The target was the cation tolerance protein CutA from Pseudomonadota.

Target sequence: MSSFAMSTHHQIIYCTCPDKEAAKKLAQGLVENHLAACVNIIPGLTSVYPWQGKIETDNEVLLLIKTRSECFPALENYIQTHHPYELPEIVAVPIEQGAKQYLDWVSEWVDTSH

Starting antibody Fv, numbered sequentially along each chain: VH: QVQLVQSGAEVKKPGSSVKVSCKASGYTFTKYLIHWVRQAPGQGLEWMGWIGIDVGITQYNEKFKGRVTITADKSTSTAYMELSSLRSEDTAVYYCARYGMDDAYWGQGTTVTVSS VL: DIQMTQSPSSLSASVGDRVTITCKASQNIRLLLAWYQQKPGKAPKSLISSASTLQSGVPSRFSGSGSGTDFTLTISSLQPEDFATYFCQQSLLLPFTFGQGTKVEIK

In silico complex, binder last:
Amino acid sequence: MSSFAMSTHHQIIYCTCPDKEAAKKLAQGLVENHLAACVNIIPGLTSVYPWQGKIETDNEVLLLIKTRSECFPALENYIQTHHPYELPEIVAVPIEQGAKQYLDWVSEWVDTSH
Amino acid sequence: QVQLVQSGAEVKKPGSSVKVSCKASGYTFTKYLIHWVRQAPGQGLEWMGWIGIDVGITQYNEKFKGRVTITADKSTSTAYMELSSLRSEDTAVYYCARYGMDDAYWGQGTTVTVSS
Amino acid sequence: DIQMTQSPSSLSASVGDRVTITCKASQNIRLLLAWYQQKPGKAPKSLISSASTLQSGVPSRFSGSGSGTDFTLTISSLQPEDFATYFCQQSLLLPFTFGQGTKVEIK
């Protein structure tokens, strides 16, 4: 029985934070540790979701994290161990197309080889 | 100030189980993971797993597969580590720790001795 | 699992000496390395996180450097209270793993 696997690719990872302070700390740590090349921090997010039997409405901050697919396991671990939420939103979307020089720049920063 | 206070030393027979407690104070218990780490006599440190307090999500070192269970009780601000099917090589000091972005805080350790 | 290898296993030094301890990871762990100090019968104490960030209350004679696979803890002028065992730890991937330790003893 063979397993299905995607080839390596560039990703945008969506992650929400409760406030700008948490978002800045995570973004800086991700970039400094070469787990992402760029993190956009987008304020003004209104989140609506079920939690503990209620529908919650909260103001949050959105991170758009640019990286490569092979960074995801370490990136997920970093976020899970440093995020203020126990169950943070960490969702990856493959980048179908991007400007070559931009994607190369992302790859150079997050390079996993020695 | 942040404190993690662990239960007292235990002496156990092979094949039995031990449950070590870790009572937290001085911070919002649900906002941080609790990790468990052990240290055999004269040996280095070994990570066992962590628990997120609010939902109860756990991650375990696969070395202890099926033998370790980490739980928490929010009402008492206490985390627990249970290790089953004890062997003599499980003789160690067991620590709970709160790792944060800025600091790590450690319990005082609980000595578990496994002998026949 | 990511293996963490420290050198030396032990060393003898005098008060005032510059002490250097190295830690080598079996694969690139970026900057996700911490250093701990442990005295006999005590829990470990955090010294450095993210390879070089000095923890609160830790004397400035402690410093860390390196990235990727090769990391160094330096004590610029050894003090009597610095005689202890030092551990590195990686936090890139689960399971988190520690070096075997370096014991620093009085000469």

All structures and binding outcomes described here came from computation, and none was measured.

Heavy-chain L33I/M101S with light-chain L92F had essentially no effect on predicted binding, and was not kept. In CDR-H1, I33 lay against target T81 as leucine had, while in CDR-H3 the short serine gave up methionine's packing on target K25, L26 and H82. In CDR-L3, F92 reached target L35 as well as A74 but lost a backbone hydrogen bond to N77. Gains and losses may have cancelled.

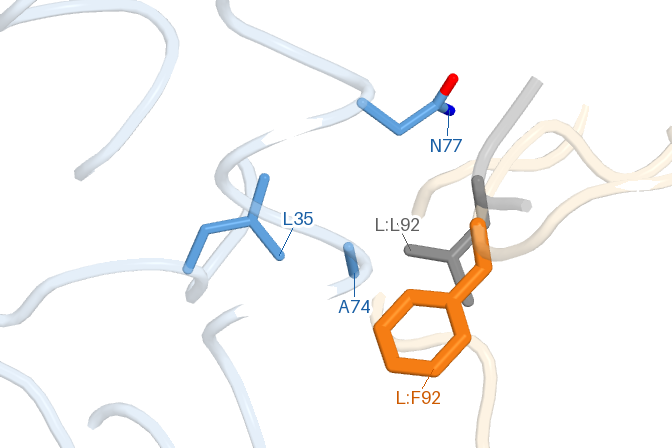
Light-chain L92F near target L35, A74 and N77, with the old side chain gray, the new one orange and target residues blue. Dashes in these pictures mark polar contacts in a single prediction; only those that persist from model to model count as bonds in the text.

Light-chain L92Y was made on its own, and the predicted outcome was an improvement. Tyrosine kept both the packing on target A74 and the backbone bond to N77. Elsewhere, heavy-chain I57 settled against target E86, and light-chain S67 bonded to the target H114 backbone. The gain may have come from these small adjustments, and the variant became the parent sequence.

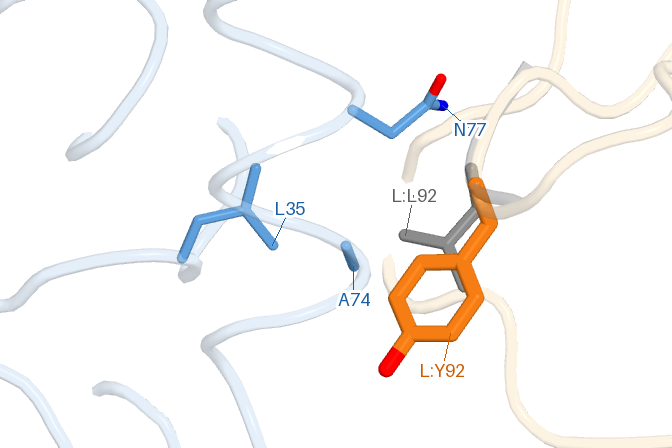
Light-chain L92Y with target L35, A74 and N77.

The modelled interaction of the heavy-chain D54Q/V55A, light-chain L94R variant lost strength against the parent sequence. Both CDR-H2 positions kept their backbone bonds to target E86, and Q54 packed on it, but alanine lost valine's packing there. Light-chain R94 made new hydrogen bonds to target N77 and Q80, evidently without compensating.

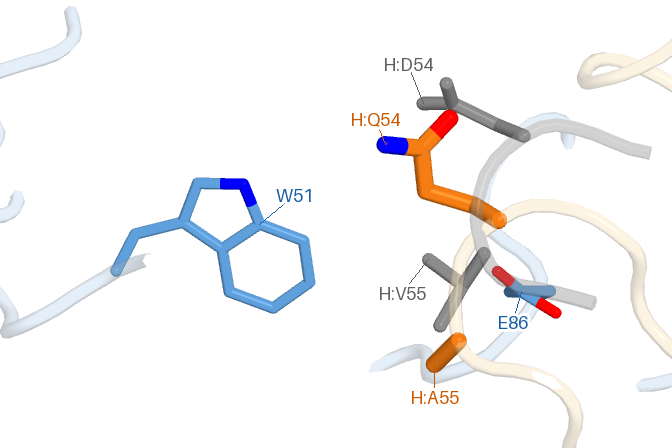
Heavy-chain V55A and D54Q with target W51 and E86.

Heavy-chain I57D weakened predicted binding and left no reliable model of the complex. Isoleucine had packed on target E86 and L87 while its backbone bonded to E86. Aspartate probably suffered from both losing that nonpolar surface and bringing a negative charge up to the glutamate.

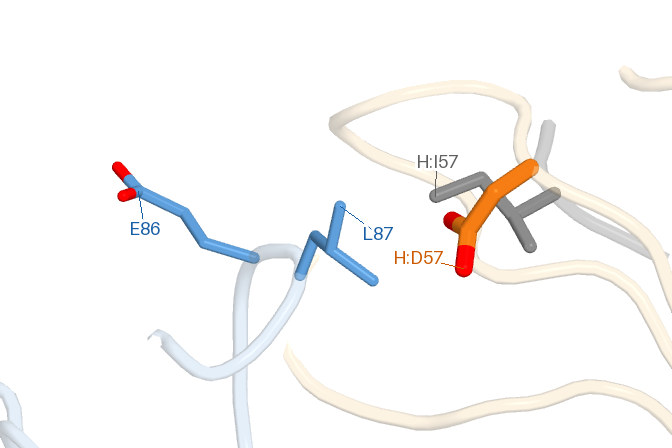
Heavy-chain I57D with target E86 and L87.

Light-chain R30G was introduced in CDR-L1, and computed binding declined. Arginine had hydrogen-bonded to the backbone of target H34 and V110 and rested on T112. Glycine made no lasting contact, and the bond from light-chain S67 to target H114 also went. This site seemed to favor a side chain able to reach the target's backbone carbonyls.

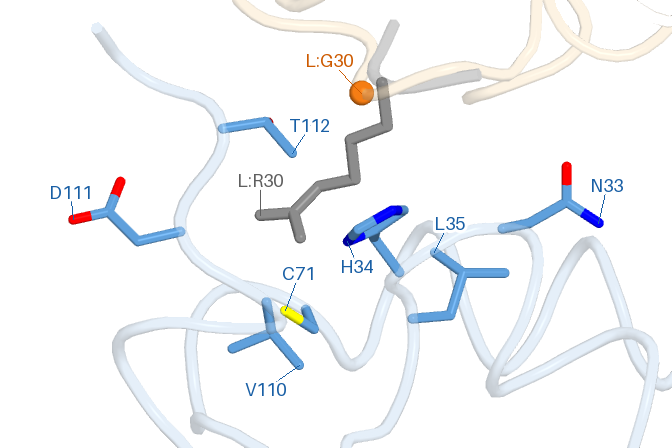
Light-chain R30G with target N33, H34, L35 and V110 to T112.

The heavy-chain G52A/D54R variant was predicted to bind far more weakly than the parent sequence, and could not be placed with confidence. G52 had only grazed target E86, and D54 had bonded to it through its backbone. An opposite charge near E86 was therefore not sufficient, perhaps because the loop had no room for a side chain at 52.

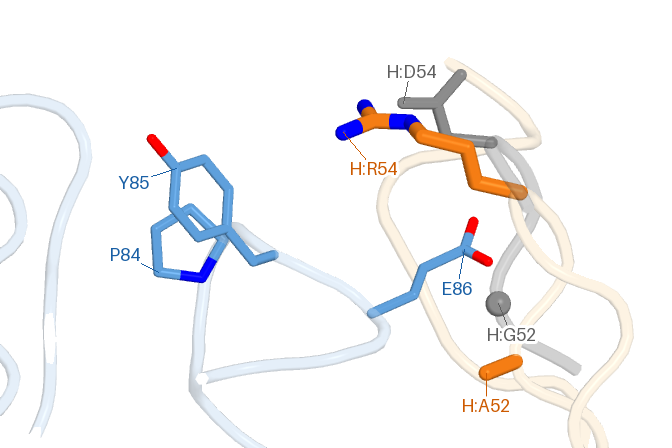
Heavy-chain D54R and G52A with target P84, Y85 and E86.

Heavy-chain G52D alone sharply weakened predicted binding, again with no dependable pose. Since glycine made so little contact, its value probably lay in its small size or backbone freedom. Aspartate would also have added a like charge beside target E86.

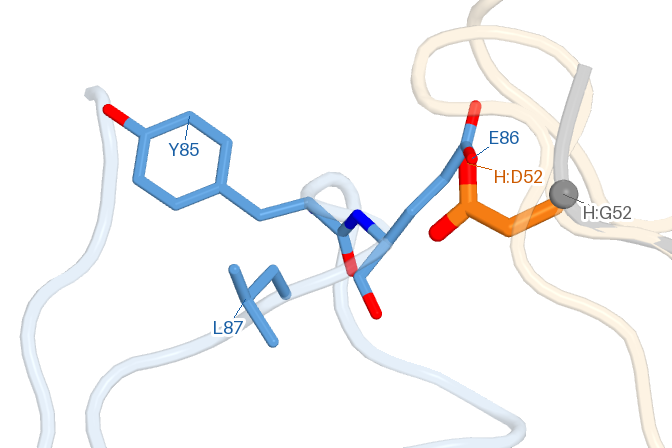
Heavy-chain G52D, laid onto the parent's pose, with target Y85, E86 and L87.

Heavy-chain D54N/V55R was combined with light-chain S50I, and the predicted outcome was a steep decline. Heavy-chain D54 and V55 had helped hold target E86, and light-chain S50 in CDR-L2 had made a hydrogen bond to target N33 that isoleucine's side chain cannot offer. With no trustworthy pose, the loss could not be assigned among them.

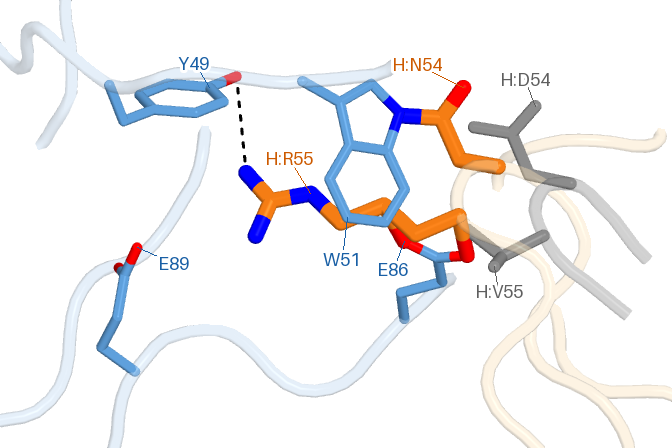
Heavy-chain V55R and D54N with target Y49, W51, E86 and E89.

The modelled interaction of the heavy-chain D54T, light-chain F96Y variant gained strength, and it became the parent sequence. T54 kept the backbone bond to target E86, Y96 brushed target N77 and T81 as phenylalanine had, and heavy-chain W50 now packed on target Q80. Removing an acid near E86 may have helped, although earlier variants that removed it alongside other substitutions had lost ground.

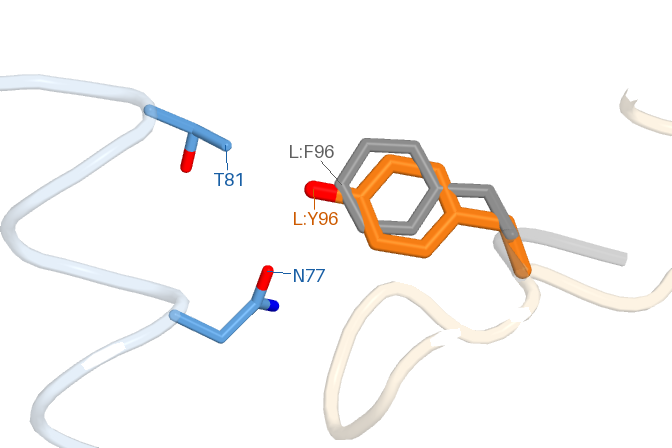
Light-chain F96Y with target N77 and T81.

Light-chain L31D/L93A greatly weakened predicted binding and gave no convincing complex. L31 had packed on target N33 and H34, and L93 on target P73 and A74. The variant thus stripped nonpolar bulk from CDR-L1 and CDR-L3 together, and possibly put an acid near target E32.

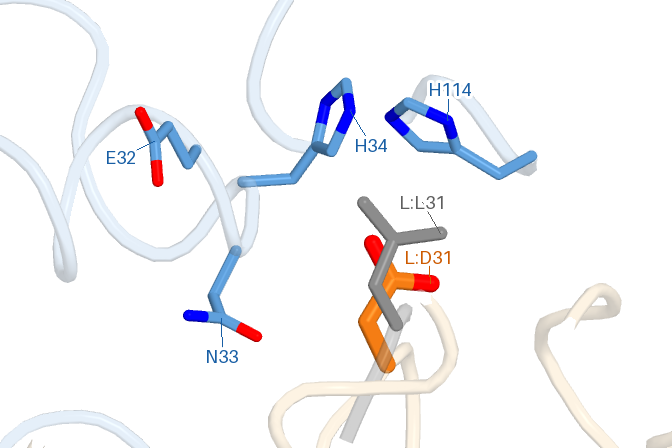
Light-chain L31D with target E32, N33, H34 and H114.

Heavy-chain L33I was paired with light-chain R30Q, and predicted binding was about unchanged, so the parent sequence stayed. I33 again packed on target T81. Q30 lay against target H34 and bonded to the backbone of H34 and V110, suggesting that a neutral hydrogen-bond donor could do arginine's job in this parent.

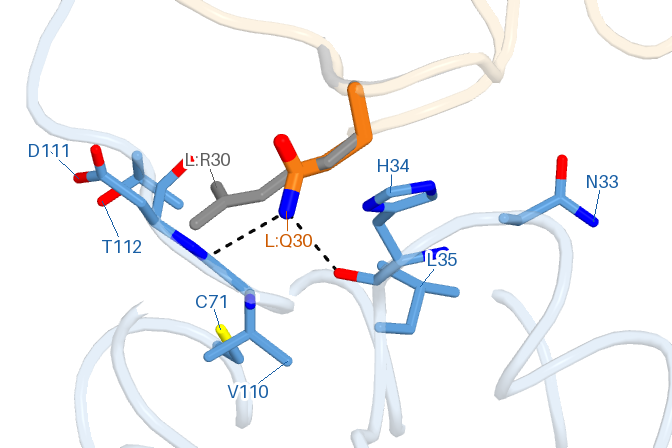
Light-chain R30Q with target N33, H34, L35 and V110 to T112.

The light-chain N28G/L31Y variant was predicted to bind more strongly than the parent sequence, and replaced it. G28 only skimmed the target's C-terminal tail, as asparagine had, and Y31 touched target N33 and H34 more lightly than leucine. Their neighbor R30, however, gained packing on target N33 and bonds to the N33 and H34 backbone. The benefit was plausibly indirect, a better seated arginine outweighing some packing lost on target L26, L35 and Q80.

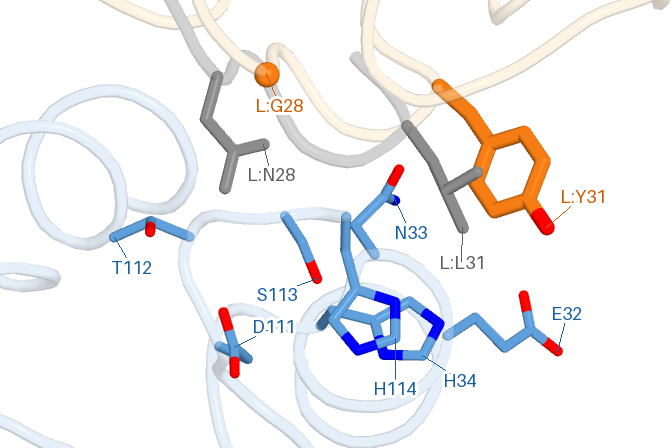
Light-chain L31Y and N28G with target E32 to H34 and D111 to H114.

Heavy-chain G52N/V55A with light-chain R30L severely weakened predicted binding. N52 and T54 now met target P84, A55 lost its hold on target W51 and E86, and heavy-chain residues 53 to 56 gave up their backbone bonds to E86. Light-chain L30 packed on target L35 and T112 but could not replace arginine's hydrogen bonds. Both ends of the interface were disturbed at once.

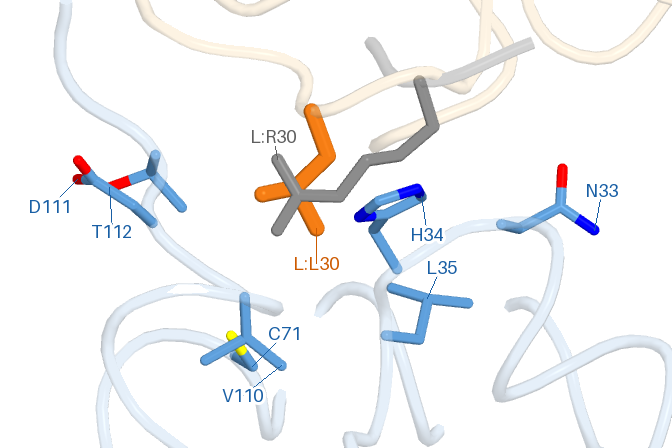
Light-chain R30L with target N33, H34, L35 and V110 to T112.

Heavy-chain T54N was made together with light-chain R30G, and computed binding fell steeply. N54 kept the backbone bond to target E86, but glycine abandoned arginine's network with target N33, H34, V110, D111 and H114. Backbone bonds from heavy-chain I57 to target E86 and light-chain Y92 to target N77 also disappeared. Given its earlier cost alone, R30G was the likelier cause.

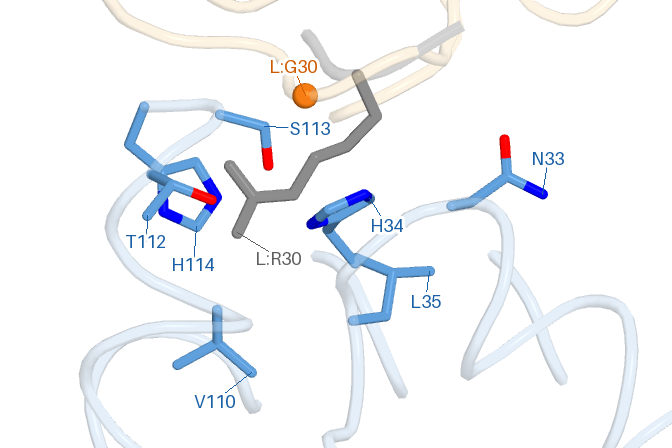
Light-chain R30G with target N33 to L35, V110 and T112 to H114.

The modelled interaction of the heavy-chain M101L variant was much weaker than that of the parent sequence. Leucine still packed on target K25 and H82 and added Y78, so the local contacts did not explain the drop. Light-chain R30 lost its bonds to target N33 and D111, hinting that the branched side chain shifted the whole Fv. Serine had been tolerated here, though in an earlier parent and with other substitutions.

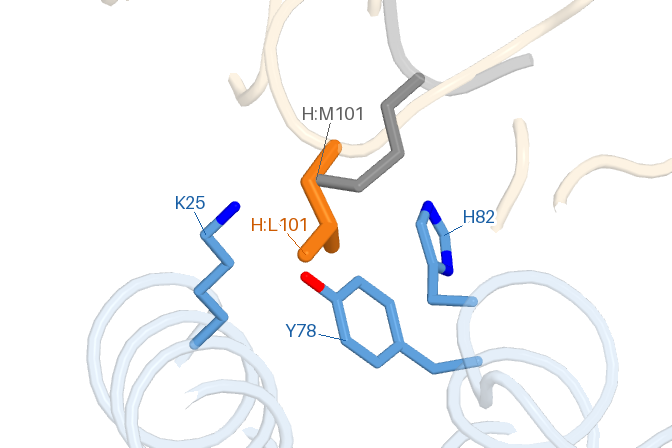
Heavy-chain M101L with target K25, Y78 and H82.

Heavy-chain I57L with light-chain R30K weakened predicted binding. L57 preserved the contacts with target E86 and added packing on L87. K30 packed on target H34 and L35, but of arginine's hydrogen bonds it kept only the one to V110, and light-chain Y96 lost a bond it had by then formed to target N77. Positive charge alone apparently could not stand in for the broad guanidinium group.

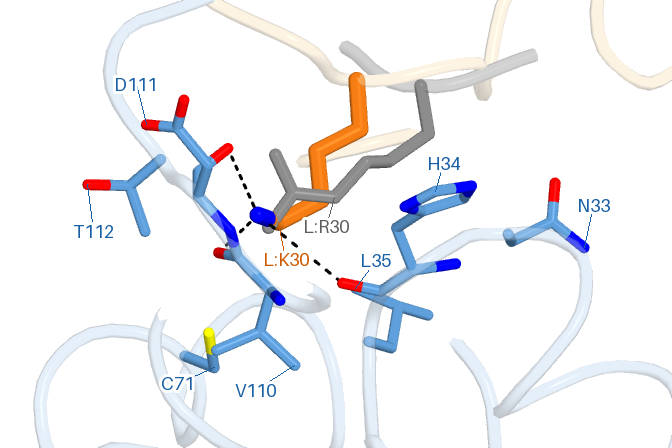
Light-chain R30K with target N33, H34, L35 and V110 to T112.

Heavy-chain I53P was combined with light-chain S91Q/Y96N, and the predicted outcome was an improvement, making this the parent sequence. Proline, lacking an amide hydrogen, gave up the backbone bond to target E86, but heavy-chain T54 gained a side-chain bond and packing there. Q91 kept the backbone bond to target N77, while N96 only grazed it. Heavy-chain W50 returned to target Q80, and M101 eased off target K25. Proline may have stiffened CDR-H2 in a useful shape, but no variant isolated its effect.

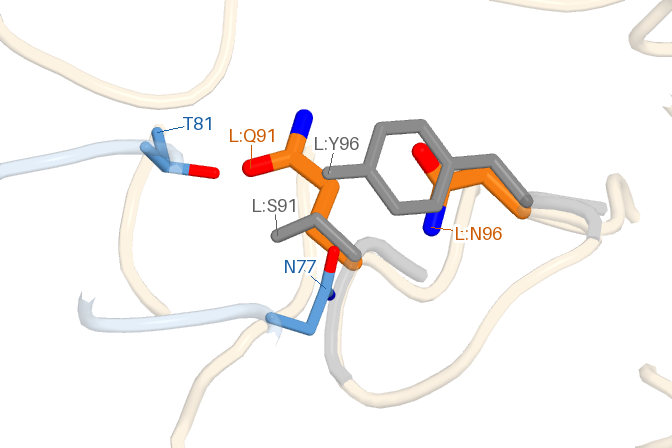
Light-chain Y96N and S91Q with target N77 and T81.

The heavy-chain L33D/I57K variant was predicted to bind far more weakly than the parent sequence, with no credible pose. L33 had been in light contact with target Q80 and T81, and I57 had packed on and bonded to target E86. Charges at these nonpolar positions may have been costly to bury, even with lysine near a glutamate.

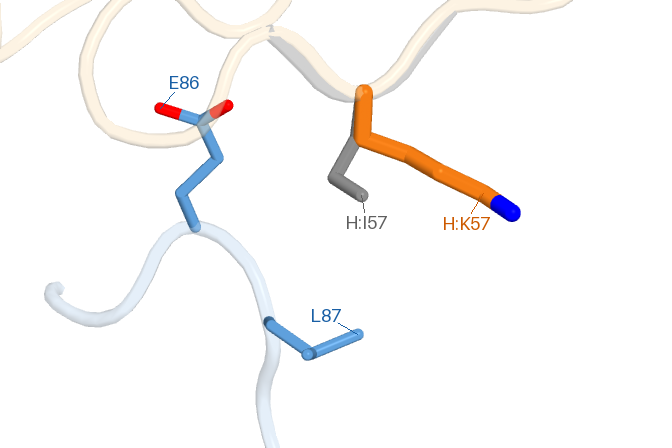
Heavy-chain I57K, laid onto the parent's pose, with target E86 and L87.

The best design carried heavy-chain I53P/D54T and light-chain N28G/L31Y/S91Q/L92Y/F96N. It was predicted to bind far better than the starting antibody, with a confidently modelled interface.

Final sequence: VH: QVQLVQSGAEVKKPGSSVKVSCKASGYTFTKYLIHWVRQAPGQGLEWMGWIGPTVGITQYNEKFKGRVTITADKSTSTAYMELSSLRSEDTAVYYCARYGMDDAYWGQGTTVTVSS VL: DIQMTQSPSSLSASVGDRVTITCKASQGIRYLLAWYQQKPGKAPKSLISSASTLQSGVPSRFSGSGSGTDFTLTISSLQPEDFATYFCQQQYLLPNTFGQGTKVEIK

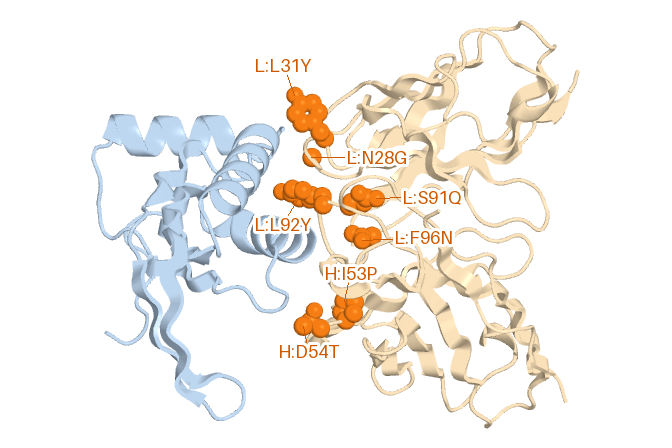
The whole final complex, with the target pale blue, the binder pale orange and side chains that differ from the start as orange spheres.

Overall, the predictions favored a binder that cradled target E86 in the backbone of heavy-chain residues 54 to 57. That loop did best with glycine at 52, threonine at 54 and nonpolar V55 and I57, and it accommodated proline at 53. At the other end, target N33, H34 and the C-terminal tail called for a long hydrogen-bond donor at light-chain 30. Arginine served best, with glutamine comparable before G28 and Y31 arrived.

Between these anchors, the models favored light-chain Y92 and L93 over target P73 and A74, backbone bonds from light-chain 91 and 92 to target N77, and light-chain L32 against target N33 and Y78. Heavy-chain W50 covered target Q80, and heavy-chain G100 and M101 met target H82.

The predictions argued against any side chain tried at heavy-chain 52, a charge at heavy-chain 57, leucine at heavy-chain 101 and glycine at light-chain 30. Variants with leucine or lysine at light-chain 30, alanine or arginine at heavy-chain 55, or light-chain L31D/L93A also fared poorly, though these were only tested in combination.